The site on Mini-ribonuclease 3 from Eubacteriales posed a problem of mixed chemistry. Its helices and loops set acidic and basic side chains close to aromatic and aliphatic ones, so a binder had to cover nonpolar surface while accommodating charges of both signs. The binder was a nanobody of 118 residues. All structures and binding outcomes described here were computed, and none was measured.

Target sequence: MNLNEKQISRERALRLNPLVLAYVGDAVHALWLKSRLAVSSDRKAGALSKISNRLLSARAQSEACDRLSDFFDETEKDVFRRARNCHNNTPAKNATLEQYKKATGLEAVLGFLYVSGDAGRILELLNAAYEKGEEFI

Starting nanobody: QVQLQESGGGLVQAGGSLRLSCAASGTISSIFWMGWYRQAPGKERELVAGISSSGRINYADSVKSRFTISRDNAKNTVYLQMNSLKPEDTAVYYCAALDWDSPGKRYWGQGTQVTVSS

Structure prediction before any mutation:
């Protein structure tokens, strides 16, 4: 699952701007979710896009983040908090400021793990956040 | 299916120690996280400590320097070493697990009582 040919140390990753980490984490989350949706049904791309847009919304990511609060280690908690508390947050159209901040925090954790080469941990978190089958309801 | 069996609870005086064990059985090859929750009378169940198969460990702030979680992979067992126990640690302690085959579903043990007397 790791497409990143140039991984950096955890120390270096922690010094990256948290919003840059969230930028990477957005892509990681979308890749995992869209792949899971595509292999679990015979739906056409338009229908899959509607489902993935709903599940990747700030509201849905905030709910997934709530399910993950038990699983972050101390470093992941730090990354989450720093990203959630960043300046210059712009709320998504259909989400509260709190939902947007939590989604950004989750994406930053995923981005941090990705750039530091920890694909196994990404899978642990995403599988803890999503129950099999409930995404299609 | 995963079954979890806790042991090691009991009555102990404040300042004392206990070690809880949780043995996993059944379809355990895909367990990726195990942890301990506790529930005191009149309170909500709260996370105490967890350990992932990748070795990531987390603790509740209230126990961080006093409790230690560990895992014996050969026995599929996690342990909670509880030192410097306080009356506020009195609760039913529950083992929990997550696996790859049932994402998002927590498996729970039946619980073991820990009582810390003053």
């Amino acid at each position: 699952m790791n497409l990143n040919e140039k991984q950096i140390s955890r120390e270096r990753a922690l010094r990256l701007n948290p919003l840059v980490l969230a930028y990477v984490g957005d892509a990681v989350h979308a890749l995992w979710l869209k792949s899971r949706l595509a292999v679990s049904s015979d739906r056409k791309a338009g229908a899959l896009s509607k489902i993935s847009n709903r599940l990747l919304s700030a509201r849905a990511q905030s709910e997934a983040c709530d399910r993950l609060s038990d699983f972050f280690d101390e470093t992941e908690k730090d990354v989450f908090r720093r990203a959630r508390n960043c300046h210059n947050n712009t709320p998504a159209k259909n989400a509260t400021l709190e939902q947007y901040k939590k989604a950004t925090g989750l994406e930053a954790v995923l981005g941090f793990l990705y750039v530091s080469g920890d694909a196994g941990r990404i899978l642990e978190l995403l599988n803890a956040a999503y129950e099999k089958g409930e995404e299609f309801i | 299916q995963v079954q979890l069996q806790e042991s090691g609870g009991g009555l102990v005086q404040a300042g004392g120690s206990l070690r809880l064990s949780c043995a996993a059985s059944g379809t355990i090859s895909s367990i990726f996280w195990m942890g301990w929750y506790r529930q005191a009378p009149g309170k909500e169940r709260e996370l105490v400590a967890g350990i992932s198969s990748s070795g990531r460990i987390n603790y509740a702030d209230s126990v961080k320097s006093r409790f230690t979680i560990s895992r014996d992979n050969a026995k599929n067992t996690v342990y909670l070493q509880m030192n410097s126990l306080k009356p506020e640690d009195t609760a039913v302690y529950y083992c929990a697990a997550l696996d790859w085959d049932s994402p998002g579903k927590r498996y729970w043990g039946q619980g073991t009582q820990v009582t810390v007397s003053s």

Residues are numbered sequentially along each chain, without an antibody numbering scheme. Every edit was made in the nanobody and judged against the current lead, the best design up to that point.

In the starting model, the nanobody's Trp33, Leu98 and Arg106 gathered around the target's Phe71, while framework Tyr37 and Leu47 met the target's Asp70. Serines in the CDR2 loop faced the target's Glu124, and the CDR3 loop ran past its Asn127.

## Round 1: CDR3

With tyrosine in place of Trp100, asparagine in place of Pro103 and tyrosine in place of Gly104, predicted affinity was lower. Trp100 had rested against the target's Leu123, Glu124 and Asn127, Pro103 had met Asn127 and Lys132, and the Gly104 backbone had hydrogen-bonded to that of Asn127. The variant could not be placed reliably. A smaller ring at 100 or new bulk at 104 may have disturbed the loop's fit, and the starting design remained the current lead.

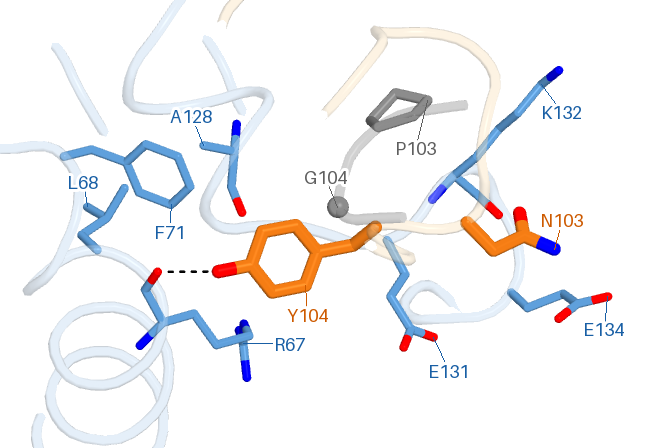
Tyrosine in place of Gly104 and asparagine in place of Pro103 near the target's Phe71, Ala128 and Lys132, with old side chains gray, new ones orange and target residues blue. In every panel, a dashed line is a polar contact in that particular model; some don't hold up in repeat predictions, and the text doesn't count them.

## Round 2: CDR1 and CDR3

Arginine in place of Phe32, together with glycine in place of Leu98, was predicted to be severely damaging. Phe32 had covered the target's Glu124 and Asn127, and Leu98 had lain against its Phe71 and Ala128. No dependable binding arrangement emerged. Both edits removed hydrophobic surface, a plausible cause, though their effects could not be separated.

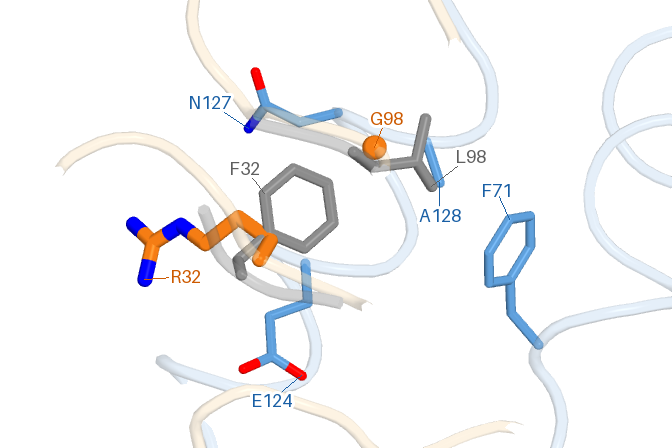
Arginine in place of Phe32 and glycine in place of Leu98, laid onto the earlier design's pose beside the target's Phe71, Glu124, Asn127 and Ala128.

## Round 3: CDR2

Glycine in place of Ser54, threonine in place of Ile57 and tyrosine in place of Asn58 gave much lower predicted affinity. Ser54 had hydrogen-bonded to the target's Glu124 through both backbone and side chain, and Asn58 had bonded to the backbone of Asp70. Ile57 had only grazed the target's Asp73. The new complex was too uncertain to interpret, but losing small polar groups at 54 and 58 may have loosened CDR2.

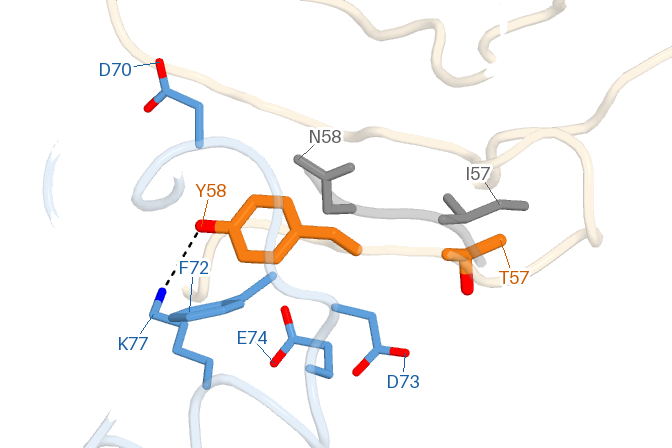
Tyrosine in place of Asn58 and threonine in place of Ile57 near the target's Asp70, Phe72 and Asp73.

## Round 4: CDR2 and CDR3

Lysine in place of Asn58 was paired with asparagine in place of Pro103, and predicted affinity fell sharply. The model no longer settled on a position for the nanobody. Lysine may have been too long to reproduce the Asn58 hydrogen bond to the target's Asp70 backbone, although losing the proline against Asn127 and Lys132 could also have mattered.

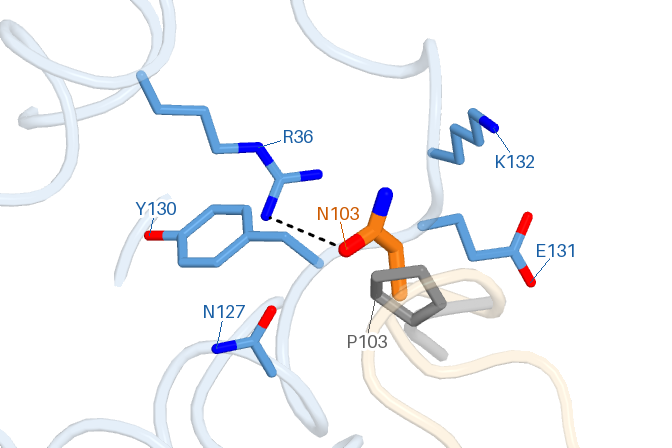
Asparagine in place of Pro103 beside the target's Asn127, Tyr130 and Lys132.

## Round 5: CDR1 and CDR2

Leucine in place of Phe32 and lysine in place of Arg56 were predicted to be strongly damaging. Arg56 had formed salt bridges with the target's Asp73 and Asp118 while lying close to the like charges of Arg10 and Arg121. Lysine retained that charge with fewer hydrogen-bonding options, and leucine offered less surface to the target's Glu124 and Asn127. Without a trustworthy model of the complex, either could have been responsible.

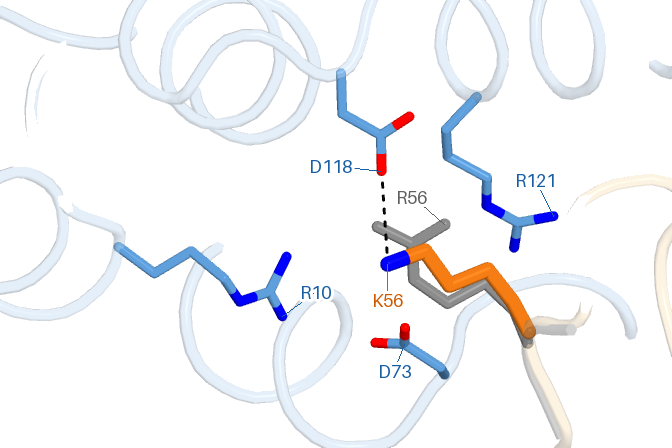
Lysine in place of Arg56 among the target's Arg10, Asp73, Asp118 and Arg121.

## Round 6: CDR2 and CDR3

With phenylalanine in place of Ser53 and isoleucine in place of Leu98, predicted affinity was far lower. The variant's placement was unresolved. Phenylalanine lacked the hydroxyl that Ser53 had offered the target's Glu124. Isoleucine stayed hydrophobic but branches nearer the backbone, which may have altered the fit against the target's Phe71 and Ala128.

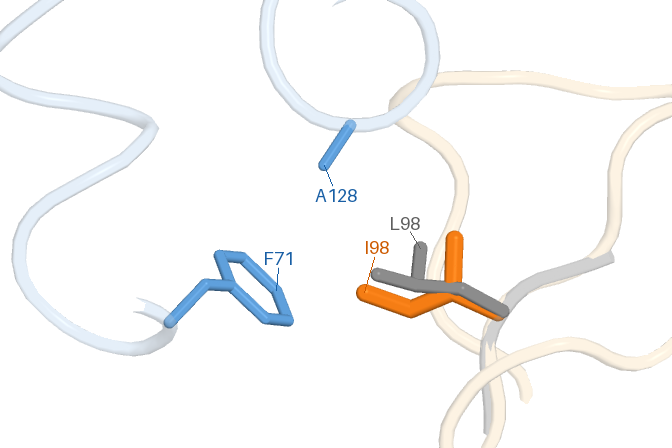
Isoleucine in place of Leu98, laid onto the earlier design's pose beside the target's Phe71 and Ala128.

## Round 7: CDR1 and CDR3

Threonine in place of Ile28 and leucine in place of Asp99 were predicted to be advantageous, and this variant became the current lead. Neither position touched the target consistently before or after, so the contacts did not explain the gain. An indirect effect on loop shape was possible.

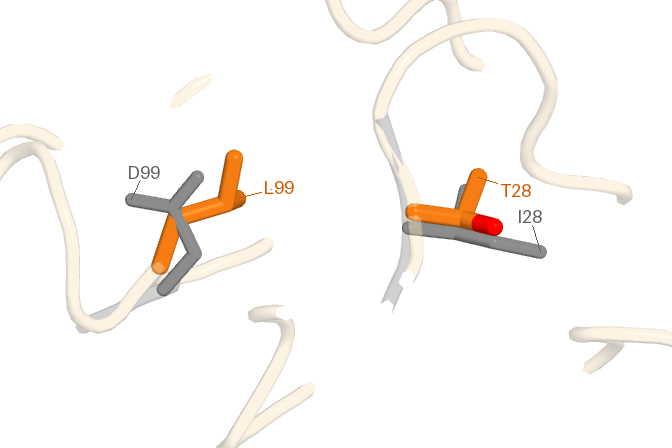
Threonine in place of Ile28 and leucine in place of Asp99, with no target residue close enough to be drawn.

## Round 8: CDR2

Tyrosine in place of Arg56, the only edit in this round, gave higher predicted affinity and was carried forward. The arginine's salt bridges to the target's Asp73, Glu76 and Asp118 disappeared, as did its like-charge approach to Arg10 and Arg121. Tyrosine hydrogen-bonded to Arg10 and Asp118 and laid its ring against Asp73, Glu76, Asp118 and Arg121. Nearby, the nanobody's Asn58 shifted from the target's Phe71 to Phe72 and bonded to Lys77. A neutral residue apparently suited this patch of mixed charges better than a positive one.

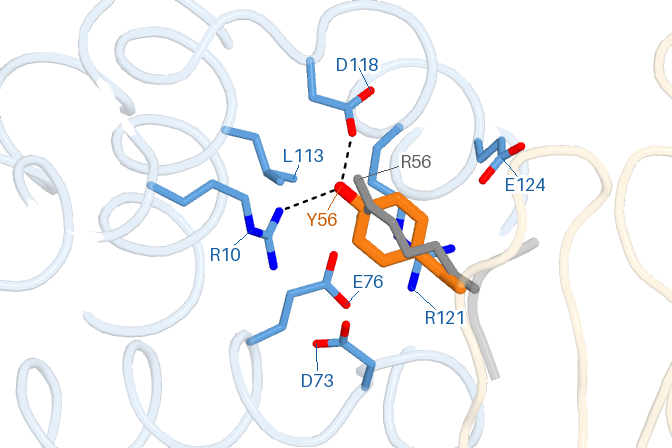
Tyrosine in place of Arg56 among the target's Arg10, Asp73, Glu76, Asp118 and Arg121.

## Round 9: CDR2 and CDR3

Alanine in place of Tyr56, glutamate in place of Asp101 and glycine in place of Pro103 raised predicted affinity, and all three entered the current lead. Alanine gave up the tyrosine's hydrogen bonds and kept only contact with the target's Arg121, suggesting that avoiding positive charge mattered more than filling the space. Position 101 still just brushed the target's Lys132.

Glycine lost the proline's close contacts and backbone bond to Lys132, but neighboring Gly104 gained a backbone bond to the target's Tyr130. The nanobody's Ser53 backbone now bonded to Glu124, and Asn58 exchanged its bond to Lys77 for one to the Phe72 backbone. The loops may have seated better, though no single edit could be credited.

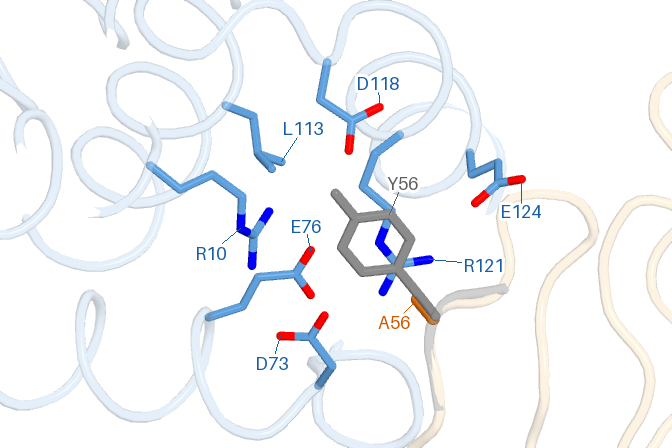
Alanine in place of Tyr56 near the target's Arg10, Asp73, Asp118 and Arg121.

## Round 10: CDR3

Asparagine in place of Leu98, isoleucine in place of Ser102 and lysine in place of Arg106 were predicted to be very damaging. Asn98 still met the target's Phe71 but lost Ala128. Lys106 lacked the arginine's salt bridge to Asp70 and scarcely reached Phe71, while position 102 remained peripheral. Poorer nonpolar cover around the target's Phe71 and Ala128 was a plausible explanation.

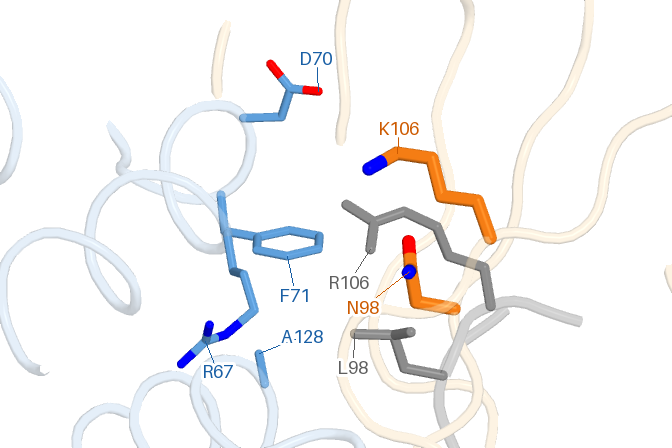
Lysine in place of Arg106 and asparagine in place of Leu98 around the target's Asp70, Phe71 and Ala128.

## Round 11: CDR3

Phenylalanine in place of Trp100, with glycine in place of Ser102, lowered predicted affinity. The smaller ring kept the target's Leu123 and Asn127 but no longer reached Glu124, and the nanobody's Lys105 lost contact with Glu131. Position 102 had little contact either way. Reduced aromatic coverage would fit both this result and that of tyrosine at 100, although glycine could also have loosened the loop.

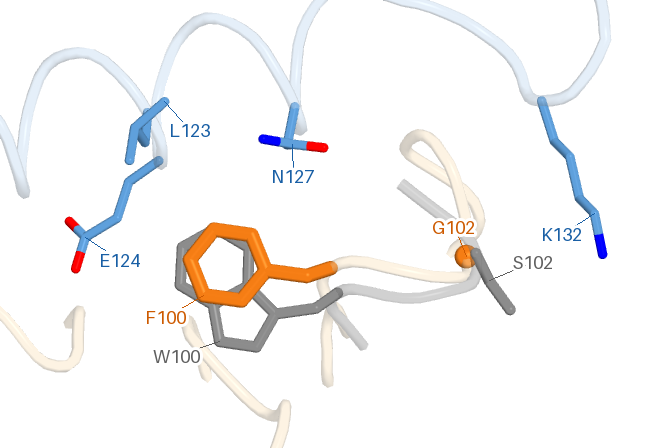
Phenylalanine in place of Trp100 and glycine in place of Ser102 near the target's Leu123, Glu124, Asn127 and Lys132.

## Round 12: CDR1 and CDR3

Leucine in place of Phe32, glycine in place of Trp100 and glutamine in place of Glu101 were predicted to be damaging. Leu32 lost the target's Glu124, and Gly100 retained only a faint contact with Asn127. The nanobody's Asn58 also lost its bonds to the Asp70 and Phe72 backbones. New backbone bonds, from Gln101 to the target's Asn127 and from Gly104 to Ala128, apparently did not make up for these losses.

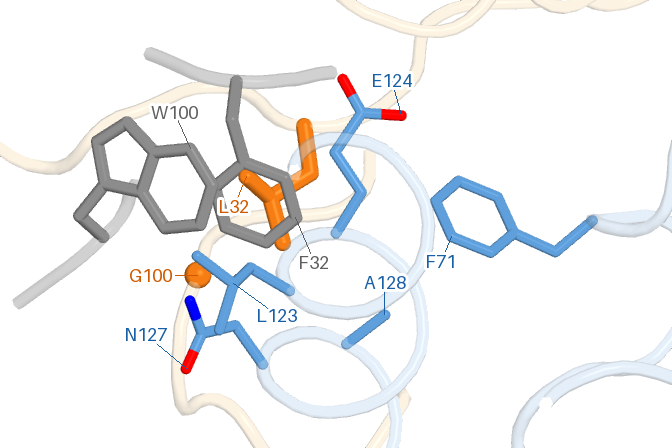
Leucine in place of Phe32 and glycine in place of Trp100 beside the target's Leu123, Glu124, Asn127 and Ala128.

## Round 13: CDR2 and CDR3

With tyrosine in place of Ser53, glutamine in place of Tyr59 and phenylalanine in place of Gly103, predicted affinity dropped steeply. Position 53 lost its backbone bond to the target's Glu124, while 59 stayed at the fringe near Lys77. Phe103 spread across the target's Arg36, Asn127, Tyr130, Glu131 and Lys132, so added contact alone was not enough. As with phenylalanine at 53, a large ring may have disrupted the approach to Glu124.

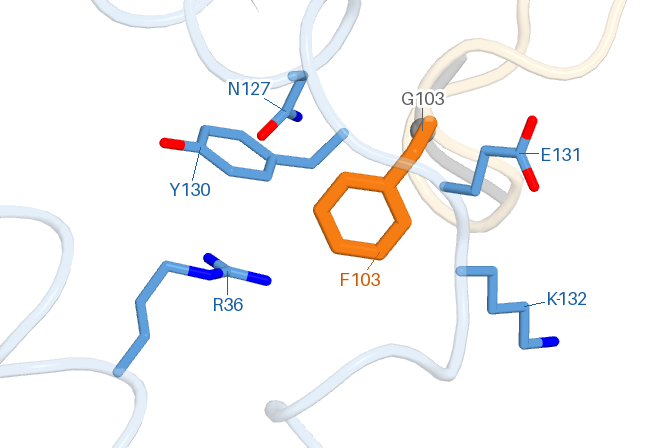
Phenylalanine in place of Gly103 among the target's Arg36, Asn127, Tyr130, Glu131 and Lys132.

## Round 14: CDR3

Serine in place of both Gly104 and Arg106 was predicted to be severely damaging. Gly104 had bonded backbone to backbone with the target's Asn127 and Tyr130, while Arg106 had engaged Asp70 and Phe71. The variant had no reliable placement. Even a small side chain at 104 may have hindered the close backbone approach, and serine at 106 could supply neither charge nor reach.

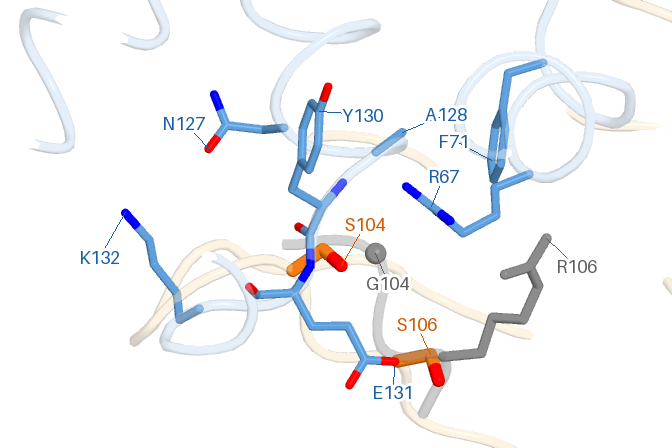
Serine in place of Gly104 and Arg106, laid onto the earlier design's pose near the target's Phe71, Asn127 and Tyr130.

## Round 15: CDR2 and CDR3

Arginine in place of Ser52, lysine in place of Ser54 and tryptophan in place of Leu98 gave far lower predicted affinity. Both serines had hydrogen-bonded to the target's Glu124, and positive charges facing that acid did not yield a credible complex. Crowding at 52, or at 98 against the target's Phe71 and Ala128, was a possible cause.

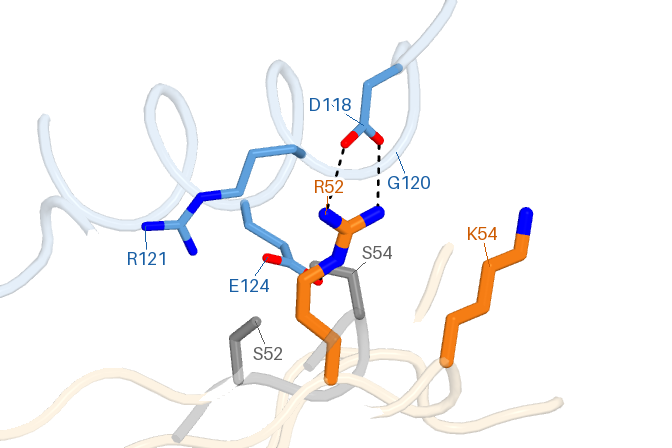
Arginine in place of Ser52 and lysine in place of Ser54 near the target's Asp118, Arg121 and Glu124.

## Round 16: CDR2 and CDR3

Arginine in place of Ser54, asparagine in place of Ser102 and lysine in place of Arg106 were predicted to be tolerated, with about the same outcome as the current lead, which was kept. Arg54 preserved the backbone bond to the target's Glu124, lay against Gly120 and added a salt bridge to Asp118. Asn102 gained a backbone bond to the target's Lys132, while Lys106 again lost the Asp70 salt bridge. Gains may have offset losses. That bridge was evidently dispensable in this combination, which cast more suspicion on the edit at 98 in round 10.

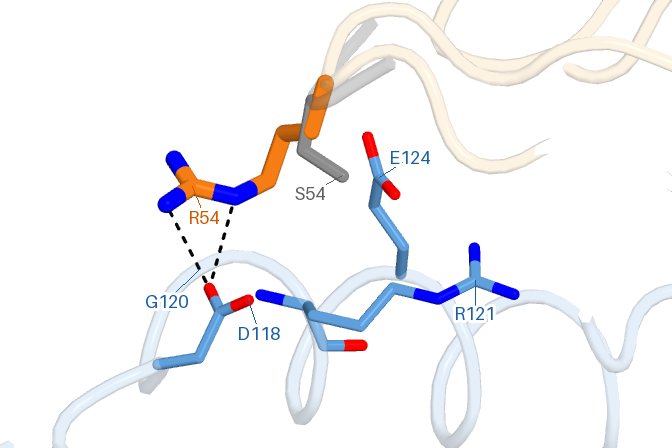
Arginine in place of Ser54 beside the target's Asp118, Gly120, Arg121 and Glu124.

## Round 17: CDR2 and CDR3

Tyrosine in place of Ser52, glutamate in place of Ser54 and threonine in place of Gly103 were predicted to be highly damaging. The binding arrangement became uncertain. Where serines had bonded to the target's Glu124, the variant presented a bulky ring and a like charge, either of which could have interfered. Threonine may also have restricted the CDR3 backbone.

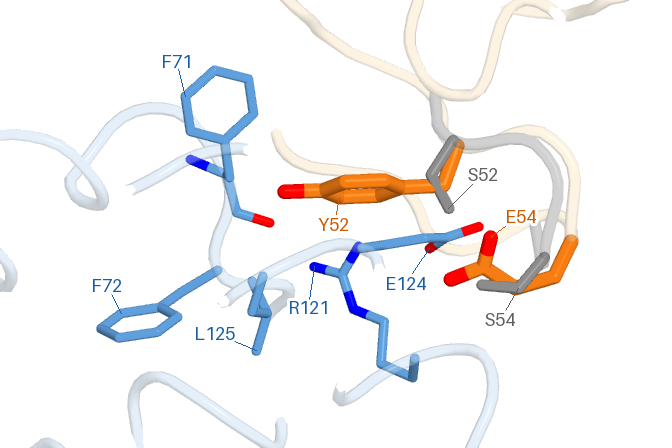
Tyrosine in place of Ser52 and glutamate in place of Ser54, laid onto the earlier design's pose near the target's Phe71, Arg121 and Glu124.

## Round 18: CDR2 and CDR3

With phenylalanine in place of Tyr59 and aspartate in place of Gly104, predicted affinity was much lower. No well-defined complex was obtained. Tyr59 had made only glancing contact with the target's Lys77, so the likelier cause lay at 104. Aspartate there added bulk where the backbone had bonded to the target's Asn127 and Tyr130, and put negative charge near Glu131.

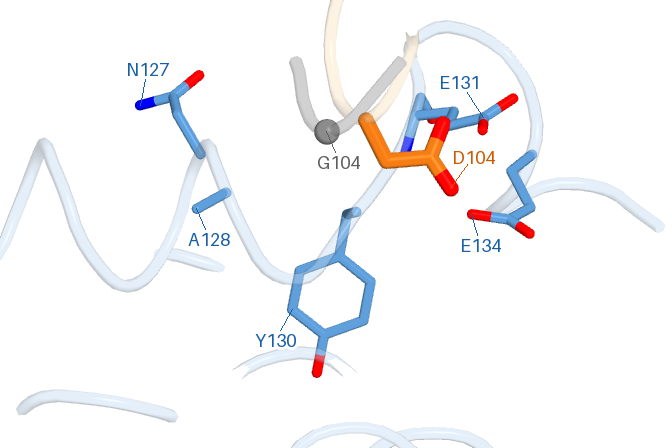
Aspartate in place of Gly104, laid onto the earlier design's pose near the target's Asn127, Tyr130 and Glu131.

## The resulting design

The best design overall came from round 9. It carried threonine in place of Ile28, alanine in place of Arg56, leucine in place of Asp99, glutamate in place of Asp101 and glycine in place of Pro103. Its predicted affinity was far higher than that of the start, and its interface was modelled with confidence.

Final nanobody: QVQLQESGGGLVQAGGSLRLSCAASGTTSSIFWMGWYRQAPGKERELVAGISSSGAINYADSVKSRFTISRDNAKNTVYLQMNSLKPEDTAVYYCAALLWESGGKRYWGQGTQVTVSS

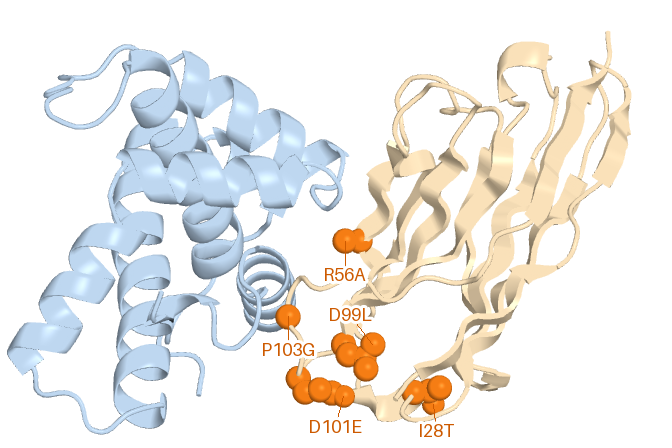
The whole final complex, with the target pale blue, the nanobody pale orange and side chains that differ from the start shown as orange spheres.

## What this target wanted

The predictions favored nonpolar cover of the target's Phe71 and Ala128 and of the helix face bearing Leu123, Glu124 and Asn127. The nanobody supplied this through aromatic Phe32, Trp33 and Trp100 and aliphatic Leu98. Every variant that replaced 32, 98 or 100 fared worse, although each carried other edits too.

Around that core, they favored serines at nanobody positions 52 and 53 toward the target's Glu124, a preserved backbone bond from 54, asparagine at 58 against the backbone from Ser69 to Phe72, and glycine at 104 against Asn127 and Tyr130. The nanobody's Tyr37 and Arg106 engaged the target's Asp70, and its Lys64 paired with Glu74. The framework contacts went untested, while arginine at 54 and lysine at 106 were tolerated together alongside asparagine at 102.

The most direct evidence favored a neutral residue at 56, beside the target's Arg10 and Arg121. The predictions argued against positive charge there, bulky residues at 52 and 53, reduced aromatic surface at 32 and 100, and any of the side chains tried at 104.